The target was a TIGR00725 family protein.

Target sequence: MENIQKIRQMKYKIAVSGAAQMNHCCQGIEELAKEVGREIARQKCVIITGATTGVPYFSALGAKETGGFSVGFSPATSENAHLKTYKLPIDAFDIMIYTGADYVGRNITMTKSADAVIIVCGRMGTFHEFATAFEIQKPIGVLERSGGTADKIRSLVEGPTRGAKRLIVYDKNPAELIKKIIKLIEKEKKNNRN

Starting minibinder: VSEEVRQKLLAELMSLVRSLVADFAELRRSGEPDPDLEGMTVEEEIELLASLVENFLLELIRDGDAGGVTEEDVEELIRIMRRDLERAAREAAQ

A model of the two together, with the target as the first chain:
């Protein structure tokens, strides 16, 4: 009963993309990732992740500890492959979707399914998810000063593409970033109905 | 646009490329798989990254004032990136 009511109240699906291995990220990145997840849950949104370790995992944990709903998109065809072949976690998710599409196909499916994508630190896989979201004009939130890919986005997008349309918001504070991205989602949904 | 503005933008794009190559090299040296890329050959990983960056950069310069950065400049950046990724992969295999 209670879980059904939470699902029916969920506003948006917010994907979190970030470093699976966090050694290059800023100090305190684990807690920052958890706080991203906590705010998604506080805002009554669904957290979506690629079901990987690191930033995605801790953001999913943060959402669950705050009573939120967590969906994982696995590259594997089954739970057995997820656990044994990919060696990925299962404990931070209310629903796991086994895409069977390997990492690249999973990233595309996950990104298209989300209302927005949050970028936290990251390396090449995070860059792939950012580039996919950017190309299909999905709202993007960037956690500034988190390290890695996240810290390259502003200078890249602002520098060489003056005049290009962008659906990107930035903040160094997780809670403010999520509030900003929700406002952007709402704005884009309103514009698209017209 | 001035050549100075163009060179500054090219330097910023090269910095991105070098950052991505460094990340790739560190993962290869660590011996730990990148969970997002597991199941791919090293050649497939290199082509994926190079293609993603190329498509992203071409999209960035297509409709905006890119400070004089051209598609030919992007092609050169990507050629350098492929070379450096291949070198990093060879060095990690030793």
């Amino acid at each position: 009963m209670e879980n059904i009511q939470k699902i029916r109240q969920m506003k948006y699906k917010i994907a979190v993309s970030g470093a699976a291995q966090m050694n290059h990220c800023c100090q305190g990145i684990e807690e920052l990732a958890k706080e991203v997840g906590r705010e998604i849950a506080r805002q009554k949104c669904v957290i979506i992740t690629g079901a990987t370790t690191g930033v995605p995992y801790f953001s999913a944990l943060g959402a669950k500890e705050t009573g939120g709903f967590s969906v994982g998109f696995s590259p594997a065809t089954s739970e057995n492959a997820h656990l044994k072949t990919y060696k990925l976690p299962i404990d931070a998710f209310d629903i796991m979707i086994y895409t069977g599409a390997d990492y690249v196909g999973r990233n595309i499916t996950m990104t298209k399914s989300a209302d927005a994508v949050i970028i936290v630190c990251g390396r090449m896989g995070t860059f792939h998810e950012f580039a996919t979201a950017f190309e299909i004009q999905k709202p993007i939130g960037v956690l500034e000063r988190s390290g890695g890919t996240a810290d390259k986005i502003r200078s890249l997008v602002e520098g060489p593409t003056r005049g290009a349309k962008r659906l990107i918001v930035y903040d160094k504070n997780p809670a403010e970033l999520i509030k900003k991205i929700i406002k952007l989602i709402e704005k884009e949904k309103k514009n698209n109905r017209n | 646009v001035s050549e100075e503005v163009r060179q500054k933008l090219l330097a910023e794009l090269m910095s991105l490329v070098r950052s991505l190559v460094a990340d790739f090299a560190e993962l290869r040296r660590s011996g730990e798989p990148d969970p997002d890329l597991e199941g791919m050959t090293v050649e497939e990983e290199i082509e994926l990254l190079a293609s993603l960056v190329e498509n992203f950069l071409l999209e960035l310069i297509r409709d905006g004032d890119a400070g004089g950065v051209t598609e030919e400049d992007v092609e050169e950046l990507i050629r350098i990136m492929r070379r450096d990724l291949e070198r990093a992969a060879r060095e990690a295999a030793q």

Every structure and binding outcome here came from a computed prediction, and none was measured.

## Mutant 1: position 60

Isoleucine in place of the binder's Leu60 was predicted to bind about as strongly as the starting design, which remained the template. In helix 2, leucine had touched the target's Leu156 and Thr161, whereas isoleucine met Val157, Pro160 and Thr161. One set of largely nonpolar contacts apparently substituted for another.

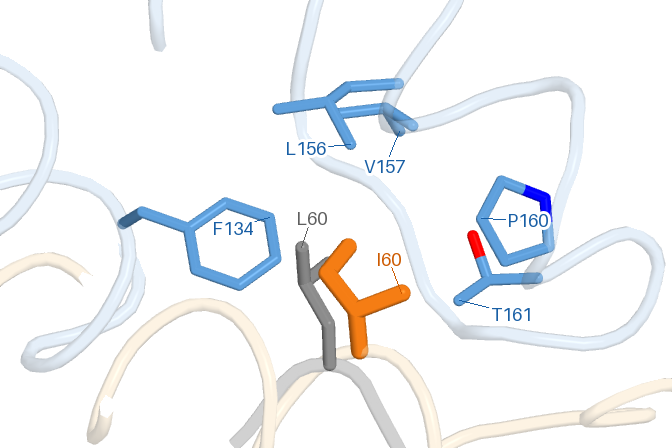
Isoleucine (orange) in place of Leu60 (gray), with target residues including Leu156, Val157, Pro160 and Thr161 in blue. These views use one predicted model apiece and draw its polar contacts as dashes; some don't hold up in repeat predictions, and the text doesn't count them.

## Mutant 2: positions 36 and 59

Alanine in place of Asp36, with aspartate in place of Glu59, was computed to be a neutral change and was not kept. Loop residue 36 lost a salt bridge to the target's Arg106 but escaped the like charge of its Glu129, effects that may have cancelled. In helix 2, Glu59 had grazed target Phe134, while Asp59 sat near the similarly charged target Glu135.

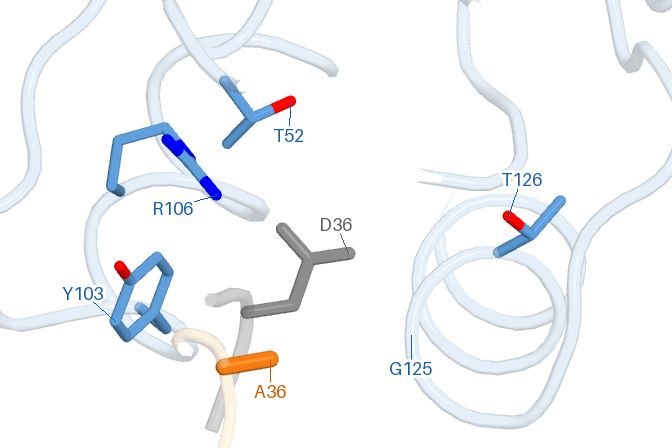
Alanine in place of Asp36, with target Tyr103, Arg106 and Gly125.

## Mutant 3: position 9

With lysine in place of Leu9, predicted binding improved, and this mutant became the template. Leucine in helix 1 had rested against the target's Gly159 and Pro160. Lysine instead hydrogen-bonded to the backbone of target Ser155 and Leu156. These lay near the end of a helix, where exposed carbonyl oxygens plausibly suited a positively charged donor.

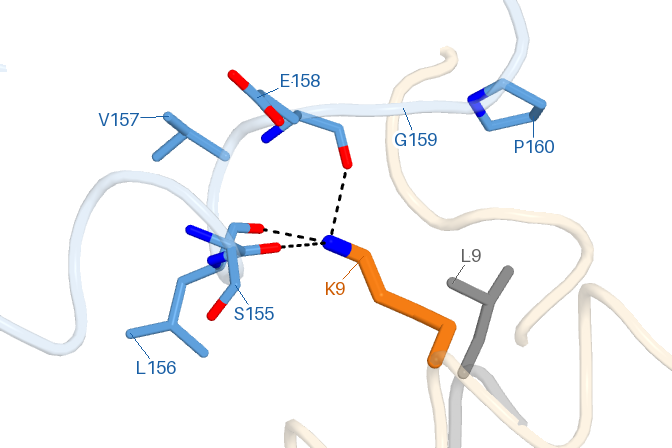
Lysine in place of Leu9, with the target stretch from Ser155 to Pro160.

## Mutant 4: positions 52 and 63

Threonine in place of Leu52 was evaluated with arginine in place of Asp63. This binder was predicted to bind far more strongly than the template, and both helix 2 mutations were kept. The smaller Thr52 still met the target's Phe127 and His128 but no longer Ala131. Residue 63 exchanged a salt bridge with target Arg166 for contact with target Phe134 and a hydrogen bond to its backbone. Nearby, the binder's Val53 and Phe56 reached target Phe127 and Leu156, respectively. The helix may have seated better, though neither mutation could be credited alone.

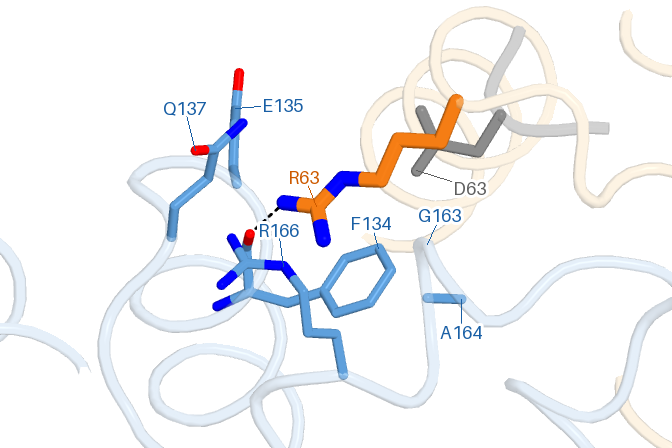
Arginine in place of Asp63, with target Phe134, Glu135, Gln137 and Arg166.

## Mutant 5: positions 36 and 37

Tyrosine in place of Asp36, with valine in place of Leu37, was modelled as neutral, so the template stood. Asp36 by then touched only the target's Ala20. Tyrosine reached target Tyr103, Val104, Gly125 and His128, hydrogen-bonding to the last, but the shortened residue 37 lost target Met124. A gain at one loop position may have offset a loss at the next.

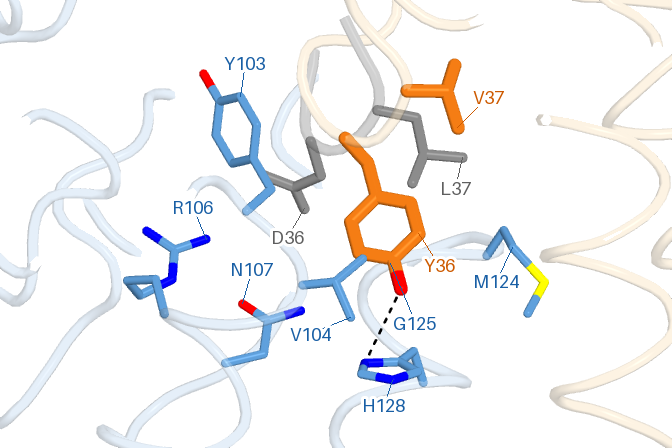
Tyrosine and valine in place of Asp36 and Leu37, with target Tyr103, Val104, Met124 and His128.

## Mutant 6: positions 56 and 59

With tryptophan in place of Phe56 and histidine in place of Glu59, predicted binding worsened, and both were dropped. Phe56 had occupied a hydrophobic patch formed by the target's Phe127, Phe130, Phe134, Leu156 and Val157. Tryptophan gained target Ala131 and lost Val157, while His59 kept glutamate's partners. The binder's Arg63 also lost its hold on Phe134. The bulkier ring perhaps shifted the helix, but histidine could have contributed.

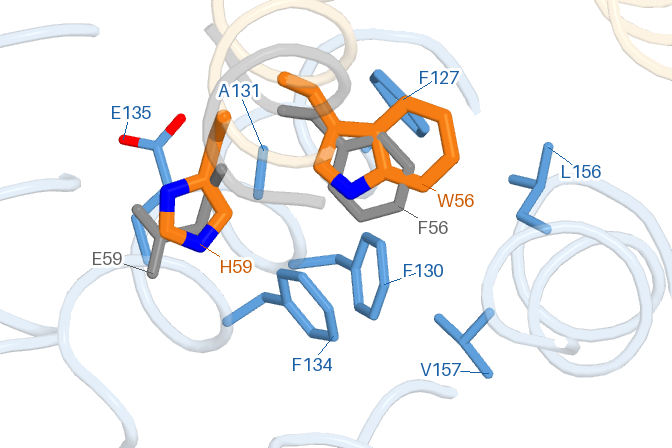
Tryptophan and histidine in place of Phe56 and Glu59, with target Phe127, Phe130, Phe134 and Glu135.

## Mutant 7: position 27

Valine in place of Leu27 was expected to bind about as strongly as the template and was not adopted. Both side chains reached the target's Arg123 from helix 1, so leucine's extra length seemed to add little.

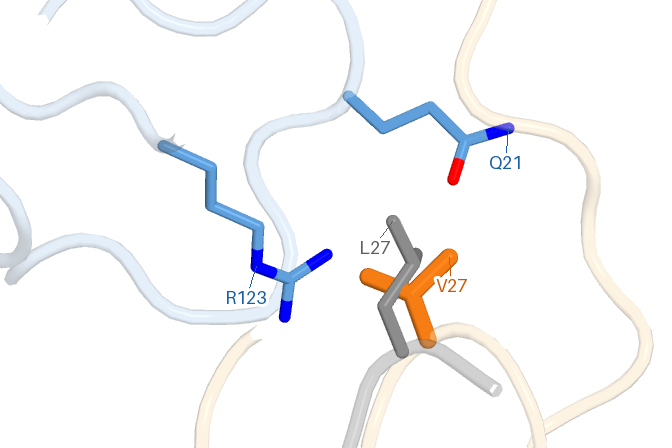
Valine in place of Leu27, with target Gln21 and Arg123.

## Mutant 8: position 36

Leucine in place of Asp36 gave a better predicted binder and entered the template. The loop side chain left the target's Ala20 for its Val104, Gly125 and His128. This site seemed to reward nonpolar bulk: alanine had not reached these residues, and tyrosine had done so only alongside a second mutation that may have masked a benefit.

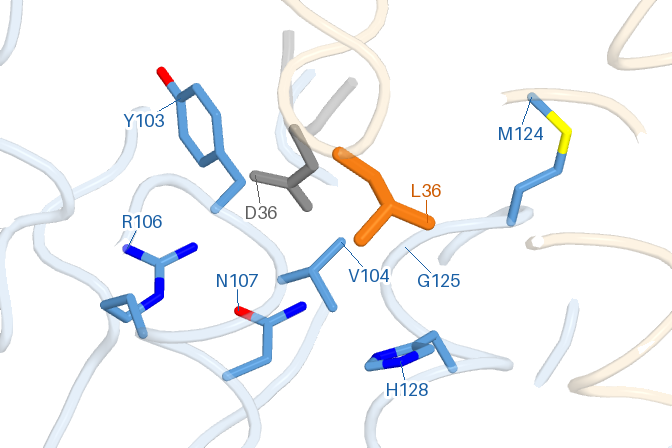
Leucine in place of Asp36, with target Val104, Gly125 and His128.

## Mutant 9: position 59

With arginine in place of Glu59, computed binding worsened, so glutamate stayed. Arginine preserved the contact from helix 2 to the target's Phe134 and added a salt bridge to its Glu135. These apparently favorable contacts did not explain the decline.

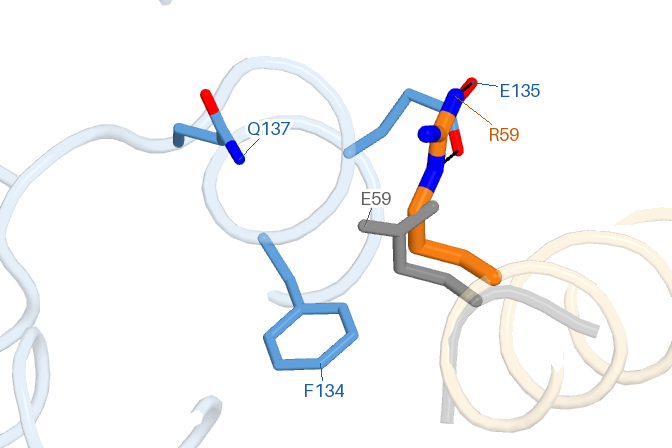
Arginine in place of Glu59, with target Phe134, Glu135 and Gln137.

## Mutant 10: positions 35 and 63

Glutamate in place of Pro35 was evaluated with aspartate in place of Arg63. Predicted binding roughly matched that of the template, which was retained. In the loop, Glu35 kept proline's contact with target Tyr103 and added a hydrogen bond to the target's own Thr52. Asp63 gave up hydrogen bonds to the backbone of target Phe134 and Lys165 and restored the salt bridge to Arg166. Either Glu35 compensated for losing arginine, or Thr52 in the binder had supplied much of the gain in mutant 4.

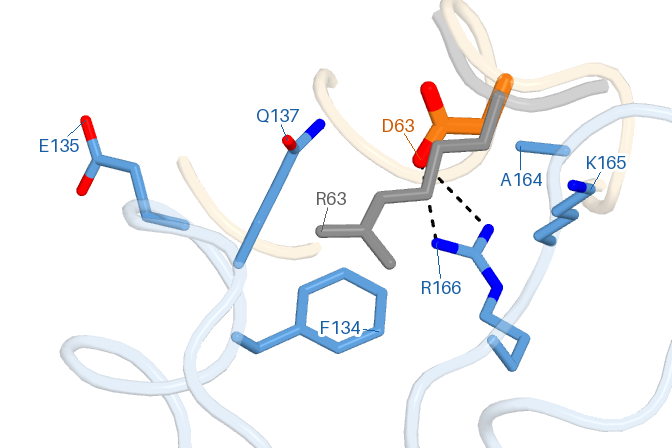
Aspartate in place of Arg63, with target Phe134, Lys165 and Arg166.

## Mutant 11: position 34

Tryptophan in place of Asp34 was modelled as a worse binder and discarded. Aspartate had only brushed the target's Met124, and tryptophan scarcely reached its Arg123. The contacts offered little explanation, though a large ring left without a partner may have suited the loop poorly.

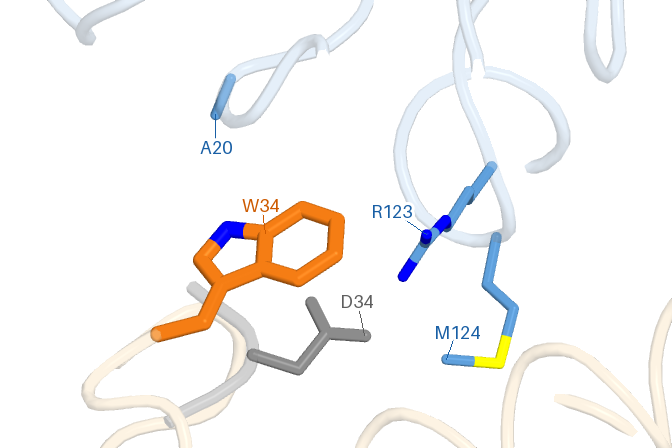
Tryptophan in place of Asp34, with target Ala20, Arg123 and Met124.

## Mutant 12: positions 38 and 65

With tyrosine in place of Glu38 and leucine in place of Asp65, predicted binding improved, and both loop mutations were carried forward. Residue 38 moved from the target's Tyr103 to its Thr85 and Tyr86. Residue 65 traded a hydrogen bond to the backbone of target Gly163 and a salt bridge with target Arg166 for packing against Ala164 and Arg166. Added nonpolar surface may have outweighed the lost polar bonds, but the two contributions were not separated.

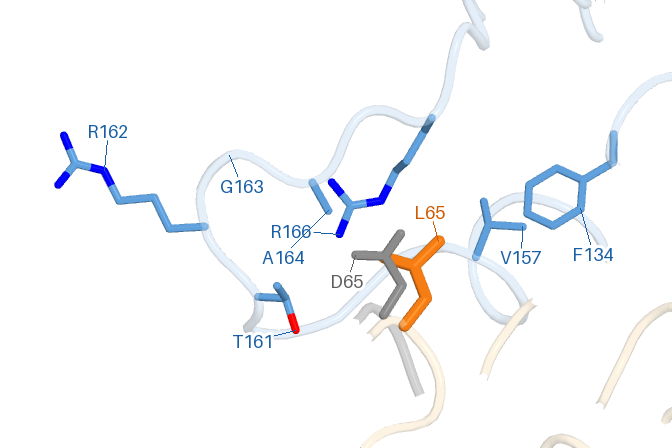
Leucine in place of Asp65, with target Gly163, Ala164 and Arg166.

## Mutant 13: position 56

Isoleucine in place of Phe56 was predicted to bind more weakly than the template and was set aside. It stayed in the target's hydrophobic patch but, like tryptophan, gained Ala131 and lost Val157. The binder's Leu16 also parted from target Phe127. A phenyl ring probably fitted among the target's phenylalanines better than a smaller, branched side chain.

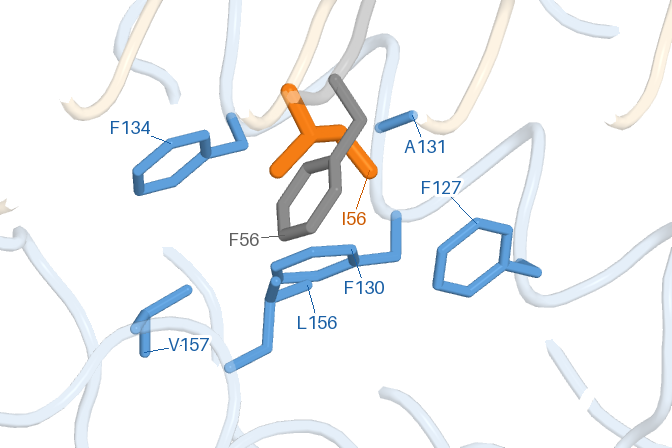
Isoleucine in place of Phe56, with target Phe127, Phe130, Phe134 and Val157.

## Mutant 14: position 57

Phenylalanine in place of Leu57 was computed to be a better binder and joined the template. Neither side chain made lasting contact with the target from this helix 2 position. Elsewhere, target Arg123 gained a contact with the binder's Leu27 and lost a salt bridge to its Asp23. The contacts left the improvement unexplained, although repacking within the binder was a possibility.

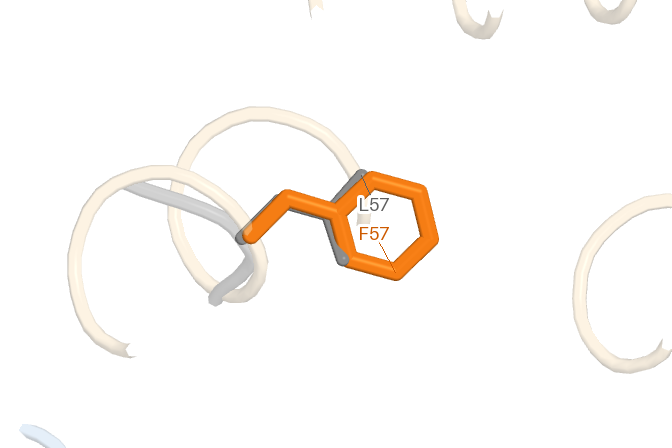
Phenylalanine in place of Leu57, with no target residue near enough to be drawn.

## Mutant 15: positions 56 and 65

With isoleucine in place of Phe56 and arginine in place of Leu65, predicted binding worsened greatly, and neither was kept. Isoleucine again lost target Val157. Leu65 had lain against the target's Phe134 and Arg166, whereas arginine only hydrogen-bonded to the backbone of its Lys165. The drop exceeded that for isoleucine alone on the previous template, suggesting that nonpolar packing at position 65 also mattered.

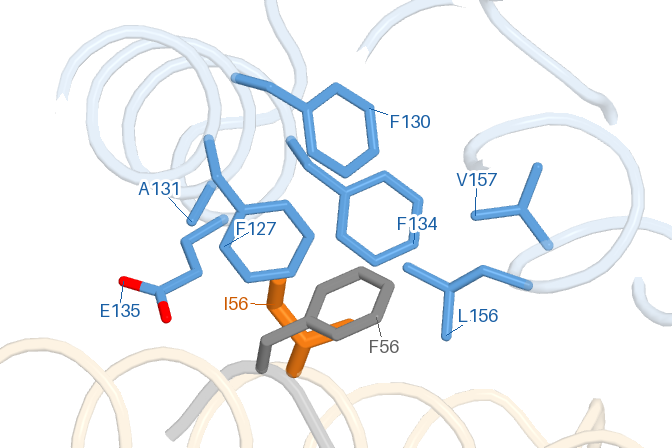
Isoleucine in place of Phe56, with target Phe127, Ala131, Phe134 and Val157.

## Mutant 16: positions 27 and 34

Tyrosine in place of Leu27 was evaluated with glutamate in place of Asp34. This binder was expected to bind more strongly than the template, and both mutations were kept. Residue 27 in helix 1 switched from the target's Arg123 to its Met124, which loop residue 34 touched both before and after. Aromatic rings pack well against methionine, so the pair may have enclosed it better, though neither mutation was tested alone.

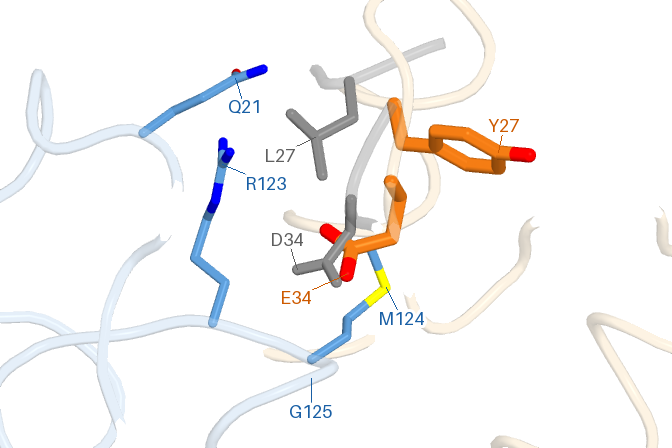
Tyrosine and glutamate in place of Leu27 and Asp34, with target Arg123 and Met124.

## The resulting design

Mutant 16 was the best overall, with a confidently modelled interface and far better predicted binding than the start.

Final sequence: VSEEVRQKKLAELMSLVRSLVADFAEYRRSGEPEPLLYGMTVEEEIELLASTVENFFLELIRRGLAGGVTEEDVEELIRIMRRDLERAAREAAQ

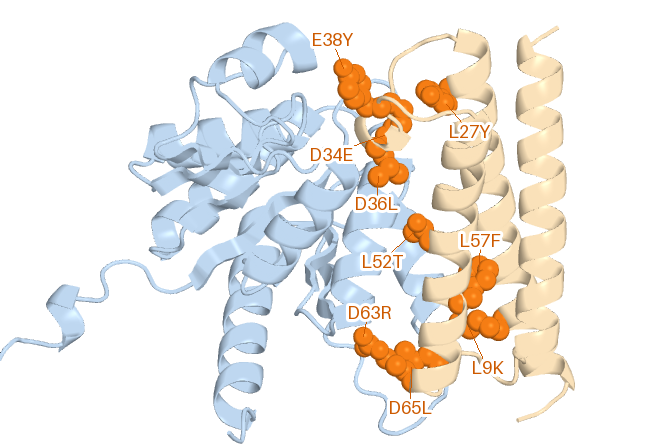
The final complex, with the target pale blue, the binder pale orange and side chains that differ from the start as orange spheres.

The predictions favored a largely hydrophobic interface. On the binder, Phe56 filled the patch around the target's Phe127, Phe130 and Phe134, flanked by binder residues Leu16, Val53, Leu60 and the smaller Thr52. The binder's Leu20, Phe24, Tyr27, Leu37 and Leu49 surrounded target Met124.

Single mutations supported lysine at binder position 9 to bond with the target backbone, leucine at 36 to cover target Gly125 and His128, and phenylalanine at 57 outside the interface. Thr52 with Arg63, Tyr38 with Leu65, and Tyr27 with Glu34 were favored as pairs. The predictions argued against replacing Phe56 with isoleucine, especially alongside arginine at 65, and against tryptophan at 56 combined with histidine at 59. They also disfavored tryptophan at 34 and, despite its salt bridge, arginine at 59.